Mutations in a minibinder against a Legionella acetyltransferase

The target is an acetyltransferase from Legionella, possibly just one domain of it: MQKIKITFDEQEVNQTAKEIGENLRKFNESKIGPFEFKPFTLYLADEKDNISAGIKGEIFEQVCMVQMAWVTEKERHKGLGQKLFKKLEEVAHNYDCEFIQLDTAQFQAKPFYEKLGYRIVATLPRNFKSYTTYIMRKYLKYT

The starting binder, a 63-residue minibinder, is: GVAFPDVDPELLAHLAEQVPEAKANGTPEEREDLLIYLKHAAEEETDPEIKASLEALIRELQS

Here is the predicted structure of the unmutated complex.
């Protein structure tokens, strides 16, 4: 008789998840054909290759998903956020994305994204400890 | 989630417009949402002039 197992060891999680993921990928490919998530970073680096500001995300089909964004303290107040996201819009448009999507908690950056034209498409209460998370999108076509 | 703790002059101007609108016409939820952001942004901010501006917006929203 099989036993249900659980592990929190990072190496065992990675190893077992690989087999789970391979089977899931085969199932998904049987339904939608070959597919690929295209991970990317969009960043500024100084002369010593230290990252000053950046965005990490993935493109899948017509969706550009932003997963991380950050600016180092000494590079703040210079409008780098707007510059980075404007460049991201160009990149996403060139990859034929319909929209850029991200999530941000109440304490993180909702007003910043609103200023850049992102709109709330979903609200997730208590998704970051006690704080609400907003899923936001900016549509790139015909705007 | 994605954080971008960078209150530049354009964002500050946007917040300065957003606060009176939220106070006059916002729902309680919209005002609380903005207040949570402003308090955390002010706490994170190291530039004393920008920090003072954010704190003034907090006071305005709660007045």
């Amino acid at each position: 008789m099989q036993k249900i197992k659980i592990t929190f060891d990072e190496q065992e999680v990675n190893q077992t998840a690989k087999e789970i993921g391979e089977n899931l990928r085969k199932f998904n490919e049987s339904k939608i054909g070959p597919f690929e998530f295209k991970p990317f970073t969009l960043y500024l680096a100084d002369e010593k290759d230290n990252i000053s500001a950046g965005i990490k995300g993935e493109i899948f089909e017509q969706v550009c998903m932003v997963q991380m964004a950050w600016v180092t303290e000494k590079e703040r107040h210079k409008g780098l956020g707007q510059k980075l996201f404007k460049k991201l819009e160009e990149v996403a448009h060139n990859y034929d994305c319909e929209f850029i999507q991200l999530d941000t908690a109440q304490f993180q950056a909702k007003p910043f994204y609103e200023k850049l034209g992102y709109r709330i498409v979903a609200t997730l209460p208590r998704n970051f400890k006690s704080y609400t998370t907003y899923i936001m999108r900016k549509y790139l076509k015909y705007t | 989630g994605v954080a971008f703790p960078d209150v530049d002059p354009e964002l500050l101007a946007h917040l300065a417009e957003q606060v009176p609108e939220a106070k006059a016409n916002g729902t309680p939820e919209e005002r609380e949402d903005l207040l949570i952001y402003l308090k955390h942004a002010a706490e994170e901010e190291t530039d004393p002039e920008i920090k003072a501006s954010l704190e003034a917006l907090i006071r305005e929203l709660q007045s």

The binder's N-terminal loop runs along target strand residues Val66 to Val71 and past the loop from Arg76 to Gly79. Its first helix lies against the target helix carrying Pro111, Phe112 and Lys115, while its second meets Gln106 to Gln108, Lys110, Tyr131 and Tyr134. Every residue named here with a number above 63 belongs to the target, and the rest belong to the binder. None of this is measured; structures and outcomes alike are computed. Each trial starts from the running best and is compared with it.

If the binder undergoes D8G, its complex with the target is predicted to form less readily. Asp8, in the N-terminal loop, rests against target His77 and Gly79, and the variant has no reliable placement. Glycine removes the side chain and frees the backbone, either of which could unsettle this loop. Asp8 stays.

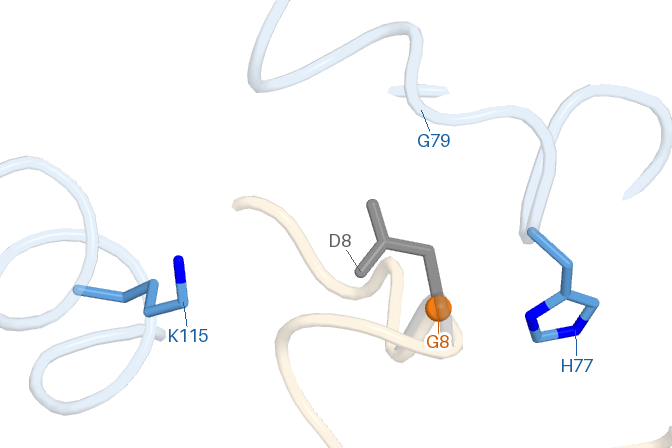
D8G near target His77, Gly79 and Lys115, with the old side chain gray, the new one orange and target residues blue. The close-ups each come from a single predicted structure, whose polar contacts are dashed; a bond that most other predictions lack is treated as absent in the text.

The calculations indicate that P5E/E44N is about neutral toward complex formation. Glu5 keeps the loop's backbone hydrogen bond to target Arg76 and adds a salt bridge to it, but loses proline's packing on Trp70 and Arg76. Meanwhile Asn44, on the second helix, gives up the bridge Glu44 makes to the same arginine. One ion pair apparently stands in for another, and neither mutation is kept.

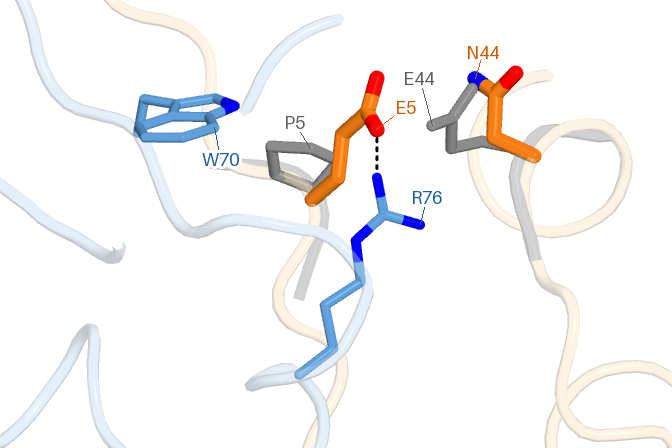
P5E/E44N beside target Trp70 and Arg76.

Against the running best, A3G/Y37F/H40F is predicted to bind about equally well. Gly3 loses alanine's packing on target Gln108. On the second helix, Phe37 still covers Gln108 and Pro111, and Phe40 still meets Phe107 and Tyr131, though without histidine's hydrogen bond to Tyr131. The rings may matter more than their polar atoms, although opposing effects could be cancelling. The running best stands.

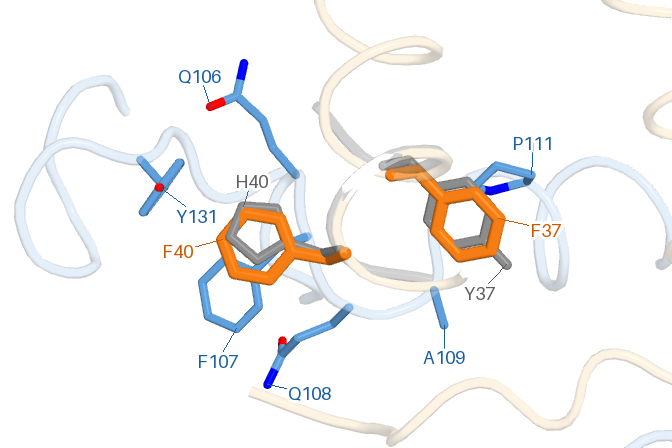
Y37F/H40F with target Phe107, Gln108, Pro111 and Tyr131.

L15K/L34D/E44L is expected to leave the binder less able to bind the target. Leu15, on the first helix, lies against target Pro111, Leu34 only grazes it, and Glu44 pairs with Arg76. The variant cannot be positioned with confidence. Putting charges in place of two leucines may disturb the binder's own helix packing as well as the interface, but the three effects cannot be separated. All are dropped.

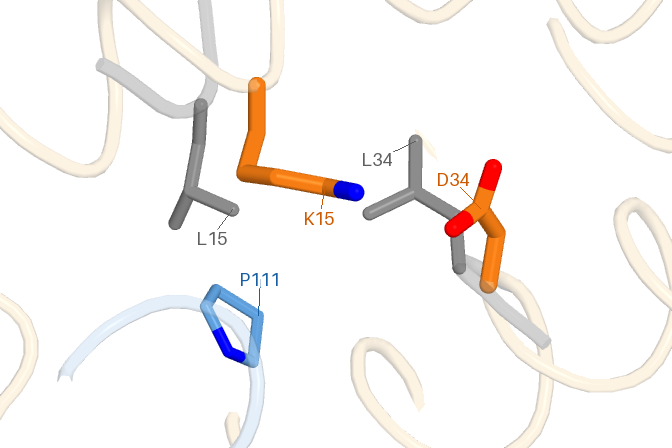
L15K/L34D near target Pro111.

For V2Y/D8N/L11Q, predicted affinity is compromised. Val2 nestles among target Val66, Gln67, Met68, Leu102 and Tyr113, with backbone hydrogen bonds to Asp103 and Thr104. Asp8 meets the His77 loop, and Leu11 covers Pro111, Phe112 and Lys115. No dependable bound structure emerges. Tyrosine may be too large for valine's niche, or glutamine too polar for leucine's patch, and Asp8 loses its charge besides. The set is discarded.

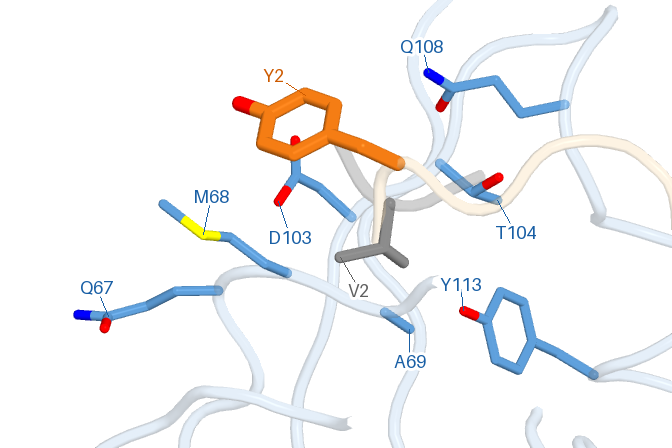
V2Y among target Gln67, Met68, Asp103, Thr104 and Tyr113.

With A3S/F4I, the binder's modelled hold on the target tightens. Ser3 lies against target Gln108 as alanine does. Ile4 occupies phenylalanine's largely nonpolar pocket, formed by Ala69, Val71, Gly81, Phe85 and Phe112, but no longer reaches Trp70, and the Glu44 salt bridge to Arg76 also disappears. The contacts don't explain the gain; a smaller, branched side chain may simply sit more comfortably here. Both mutations enter the running best, with the credit shared.

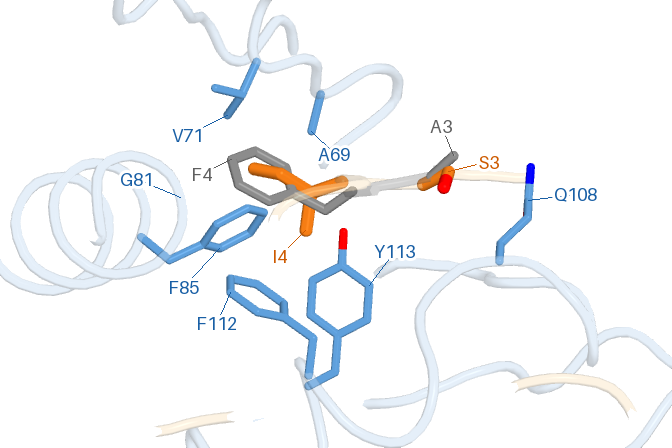
A3S/F4I with target Ala69, Val71, Phe85, Gln108 and Phe112.

If the binder takes D33Y/L34A, the complex is predicted to form far less readily. Asp33, on the second helix, hydrogen bonds to target Gln106 and Tyr134 and forms a salt bridge with Lys110, whereas Leu34 hardly reaches Pro111. The variant's position is unresolved. Tyrosine cannot reproduce that compact, charged network, which makes it the likelier culprit, though trimming Leu34 could weaken the fold. Neither is retained.

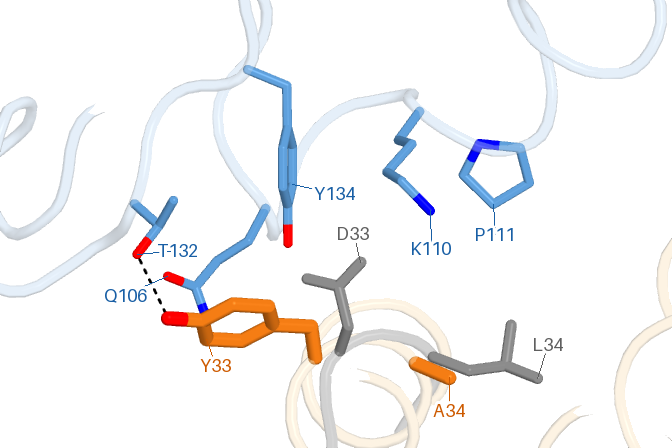
D33Y/L34A near target Gln106, Lys110, Pro111 and Tyr134.

The calculations indicate that V7H disfavors complex formation. Val7 only brushes target His77, yet with histidine there the binder finds no convincing placement. The contacts offer little explanation; valine may help shape the loop between Asp6 and Asp8, both of which do engage the target. Val7 remains.

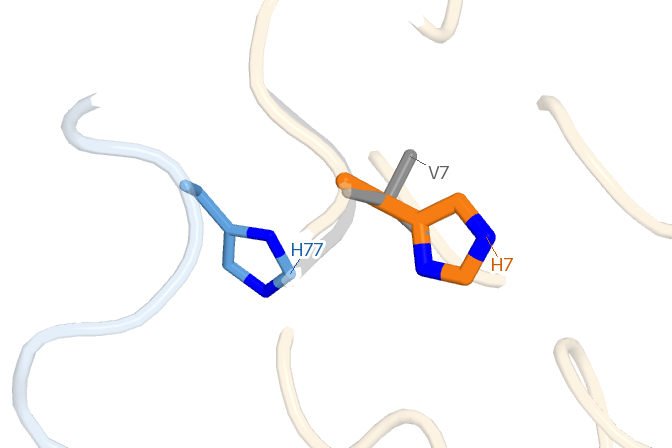
V7H beside target His77.

I4M comes out about equivalent to the running best in predicted binding. Met4 keeps isoleucine's contacts with target Val71, Gly81, Phe85 and Phe112 and loses Ala69, while the neighboring Ser3 gains a backbone hydrogen bond to Tyr113. The pocket seems to accept nonpolar side chains of more than one shape. Ile4 is carried on.

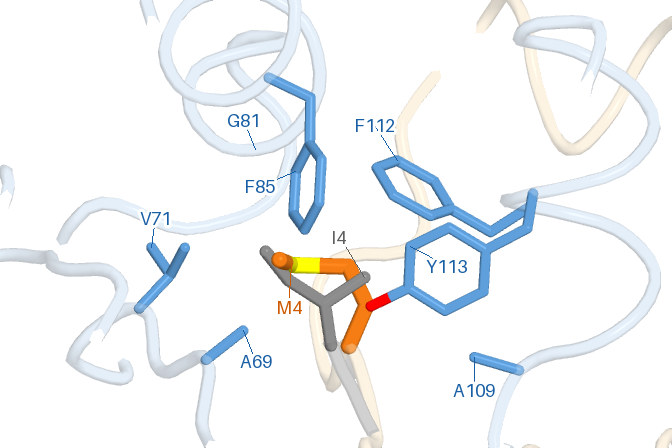
I4M among target Ala69, Val71, Gly81, Phe85 and Phe112.

L11F is expected to leave the binder better able to bind the target. In the running best, Leu11 on the first helix touches target Phe112 and Lys115, and phenylalanine extends that coverage to Pro111. Binder Glu10 also settles against Lys115, while Gln18 loses its hydrogen bond to Glu114. A broad ring plausibly suits a surface made of proline, phenylalanine and the aliphatic stem of a lysine. Phe11 joins the running best.

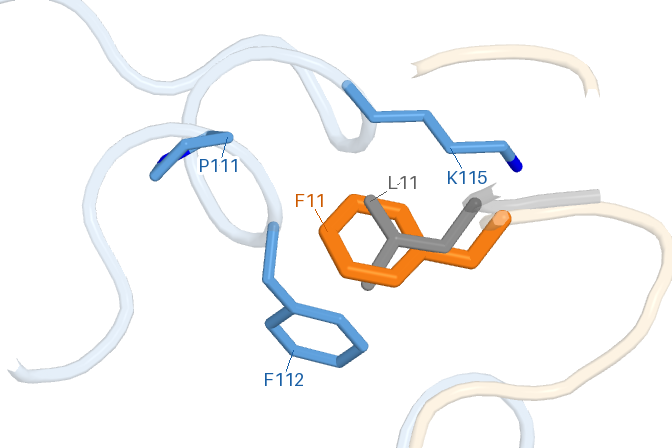
L11F against target Pro111, Phe112 and Lys115.

For D6L, predicted affinity is severely compromised. Asp6 lies against target Val71 and Arg76 and hydrogen bonds to the backbone of His77, Leu80 and Gly81. That arrangement resembles an anion-binding nest, in which backbone NH groups converge on a negative charge. Leucine is similar in size but accepts no hydrogen bonds through its side chain, which probably explains why no trustworthy complex emerges. Asp6 is kept.

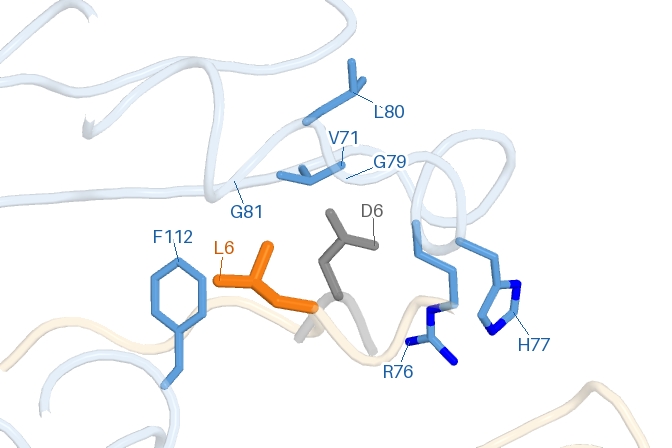
D6L at target Arg76, His77, Leu80 and Gly81.

With P9R/L15N/D47I, the modelled hold on the target loosens sharply. Pro9, at the start of the first helix, and the loop residue Asp47 make only glancing contact with target His77, while Leu15 rests on Pro111. The variant's docking is uncertain. As in the earlier set containing L15K, a polar residue replaces Leu15, hinting that this position should be nonpolar, but the other two mutations could equally disturb the binder's helices. None goes forward.

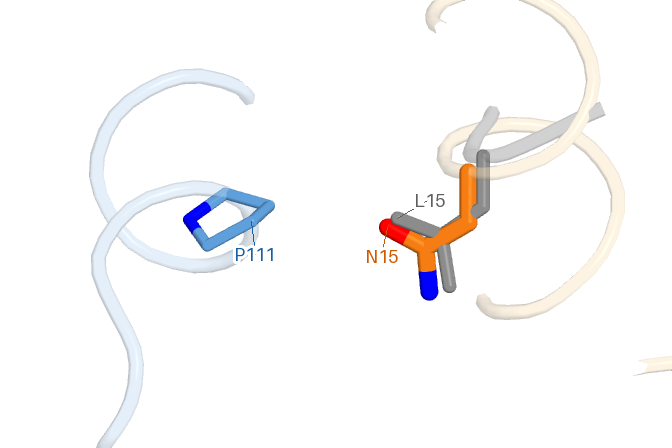
L15N near target Pro111, with the variant laid onto the earlier design's pose.

If the binder undergoes Y37T, the complex is predicted to form much less readily. Tyr37 spreads over target Gln108, Ala109 and Pro111, and with threonine there is no well-defined binding mode. Since phenylalanine was tolerated in an earlier combination, the loss is probably that of the large ring rather than its hydroxyl. Threonine's branching also suits a helix poorly. Tyr37 stays.

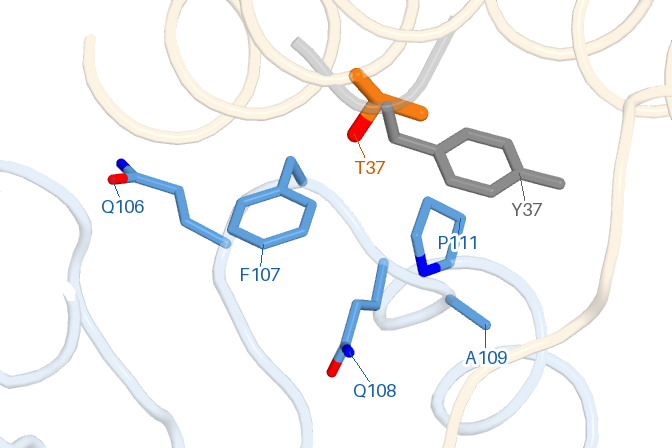
Y37T beside target Gln108, Ala109 and Pro111.

The calculations indicate that D6E/L34H/Y37H strongly disfavors complex formation. The variant is not confidently placed, and there are several possible reasons. Glu6 keeps the charge but may be too long for the target backbone around His77, Leu80 and Gly81. His37 offers Gln108 and Pro111 a smaller, more polar ring, and His34 replaces a leucine that scarcely meets the target but may support the fold. The running best is unchanged.

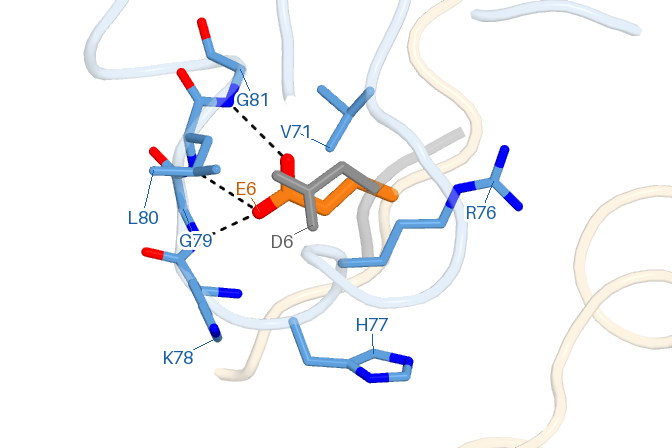
D6E at target Arg76, His77, Leu80 and Gly81.

Set against the running best, S3G/I4P/F11L is predicted to bind far more weakly. Ser3 touches target Gln108, Ile4 fills the pocket by Val71, Phe85 and Phe112, and Phe11 covers Pro111, Phe112 and Lys115. No reliable pose survives. F11L reverses an earlier gain, but both Leu11 and Gly3 have appeared in well-placed designs. Suspicion therefore falls on Pro4, which constrains the backbone and reaches less far into the pocket, though it is not tested alone. All three are set aside.

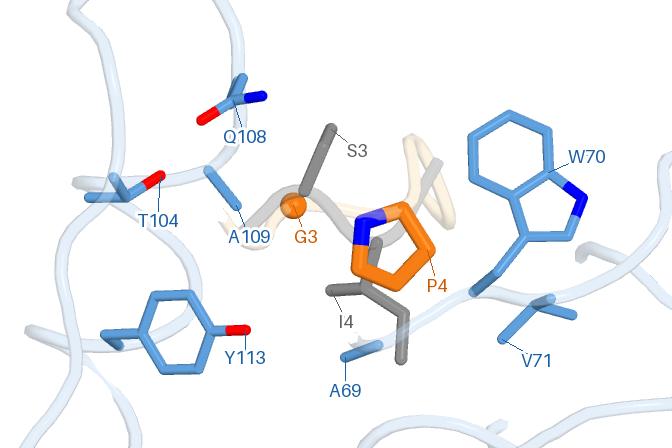
S3G/I4P with target Ala69, Trp70, Val71 and Gln108.

H14Y is expected to make the binder better able to bind the target. Histidine and tyrosine both lie against target Lys115, one helical turn from binder Phe11, so no new partner accounts for the gain. The larger ring may cover the lysine's side chain more effectively. Tyr14 becomes part of the running best.

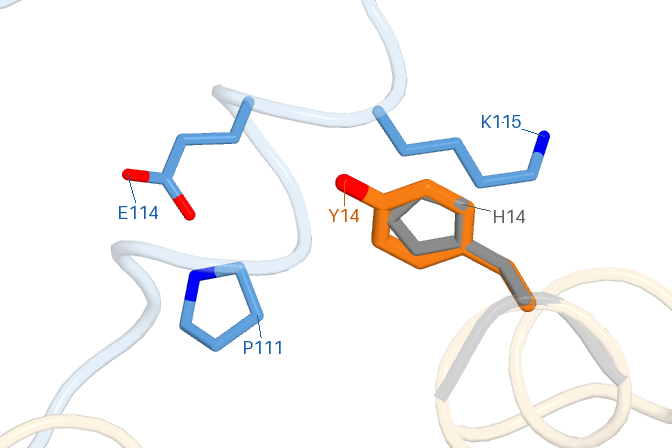
H14Y near target Pro111, Glu114 and Lys115.

For S3A/E30D/H40F, predicted affinity is improved. Ala3 restores the starting residue and still meets target Gln108, and position 30 makes no lasting target contact with either acid. Phe40 keeps the packing on Phe107 and Tyr131 without the hydrogen bond. Elsewhere, binder Val2 picks up Met68 and Ala69, and Tyr14 reaches Pro111, suggesting slightly closer seating. H40F was also in a neutral combination, so no single mutation can claim the gain. All three are carried forward.

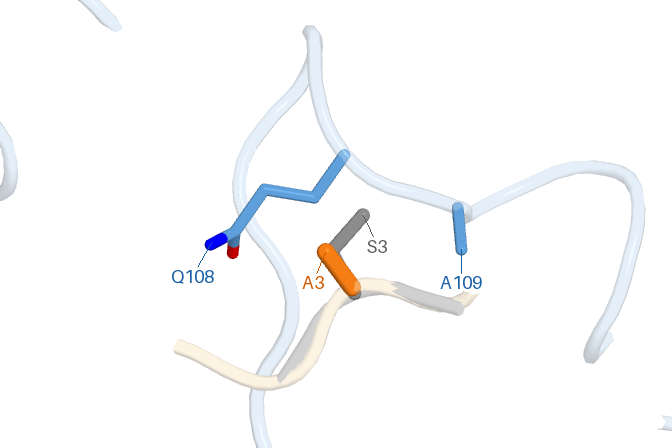
S3A beside target Gln108 and Ala109.

With V2W/E10K/E32D, the modelled hold on the target becomes much looser. Val2 fits against target Val66 through Ala69, with backbone hydrogen bonds to Asp103, Thr104 and Gln108; Trp2 retains only a contact with Met68. Binder Ile4 also loses Val71 and Gly81, and Pro5 its hydrogen bond to Arg76, as though the bulky indole pries the loop away. Lys10 gives up glutamate's hydrogen bond to Gln82 and salt bridge to Lys115, putting like charges near each other. Position 32 has no steady target contact either way. The damage cannot be apportioned, and the set is dropped.

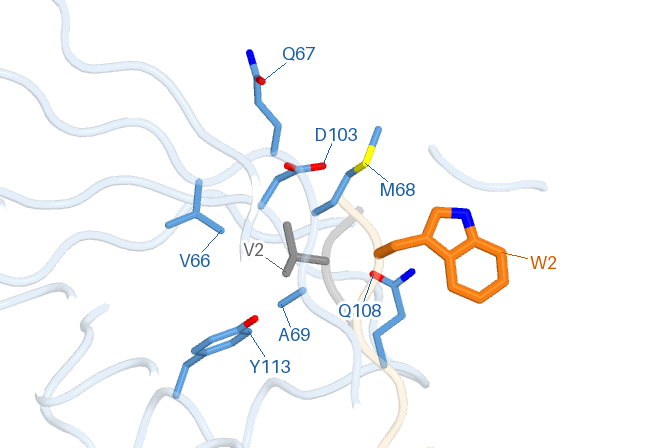
V2W among target Val66, Gln67, Met68, Ala69 and Asp103.

The best design overall carries F4I/L11F/H14Y/E30D/H40F, with position 3 back at alanine. It has a confidently modelled interface and is predicted to bind far better than the start: GVAIPDVDPEFLAYLAEQVPEAKANGTPEDREDLLIYLKFAAEEETDPEIKASLEALIRELQS

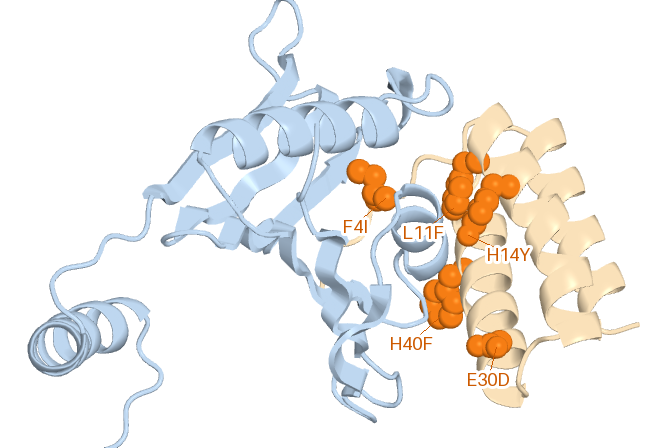
The whole final complex, with the target pale blue, the binder pale orange and the side chains that differ from the start as orange spheres.

The predictions favor a binder whose N-terminal loop fits this target closely. That means a compact residue such as valine at position 2, leaving the backbone free to hydrogen bond with target Asp103 and Thr104, a small residue at 3, and isoleucine or methionine at 4 for the pocket by Val71 and Phe112. Aspartate at 6 should face the backbone of His77, Leu80 and Gly81, with Val7 and Asp8 preserved beside it.

On the helices, they favor aromatic rings around target Pro111 and Lys115: phenylalanine at 11, tyrosine at 14, and tyrosine or perhaps phenylalanine at 37. Position 40 accepts histidine or phenylalanine against Phe107 and Tyr131. Evidence from combined mutations also supports keeping Leu15 and Leu34, Asp33 opposite Lys110, and Glu10 opposite Lys115, whereas the Glu44 salt bridge looks dispensable.

The clearest things to avoid are leucine in place of Asp6, a short side chain in place of Tyr37, histidine at 7 and glycine at 8. Bulky aromatics at 2, proline at 4 and glutamate at 6 also look unfavorable in the predictions, though each appears only alongside other mutations.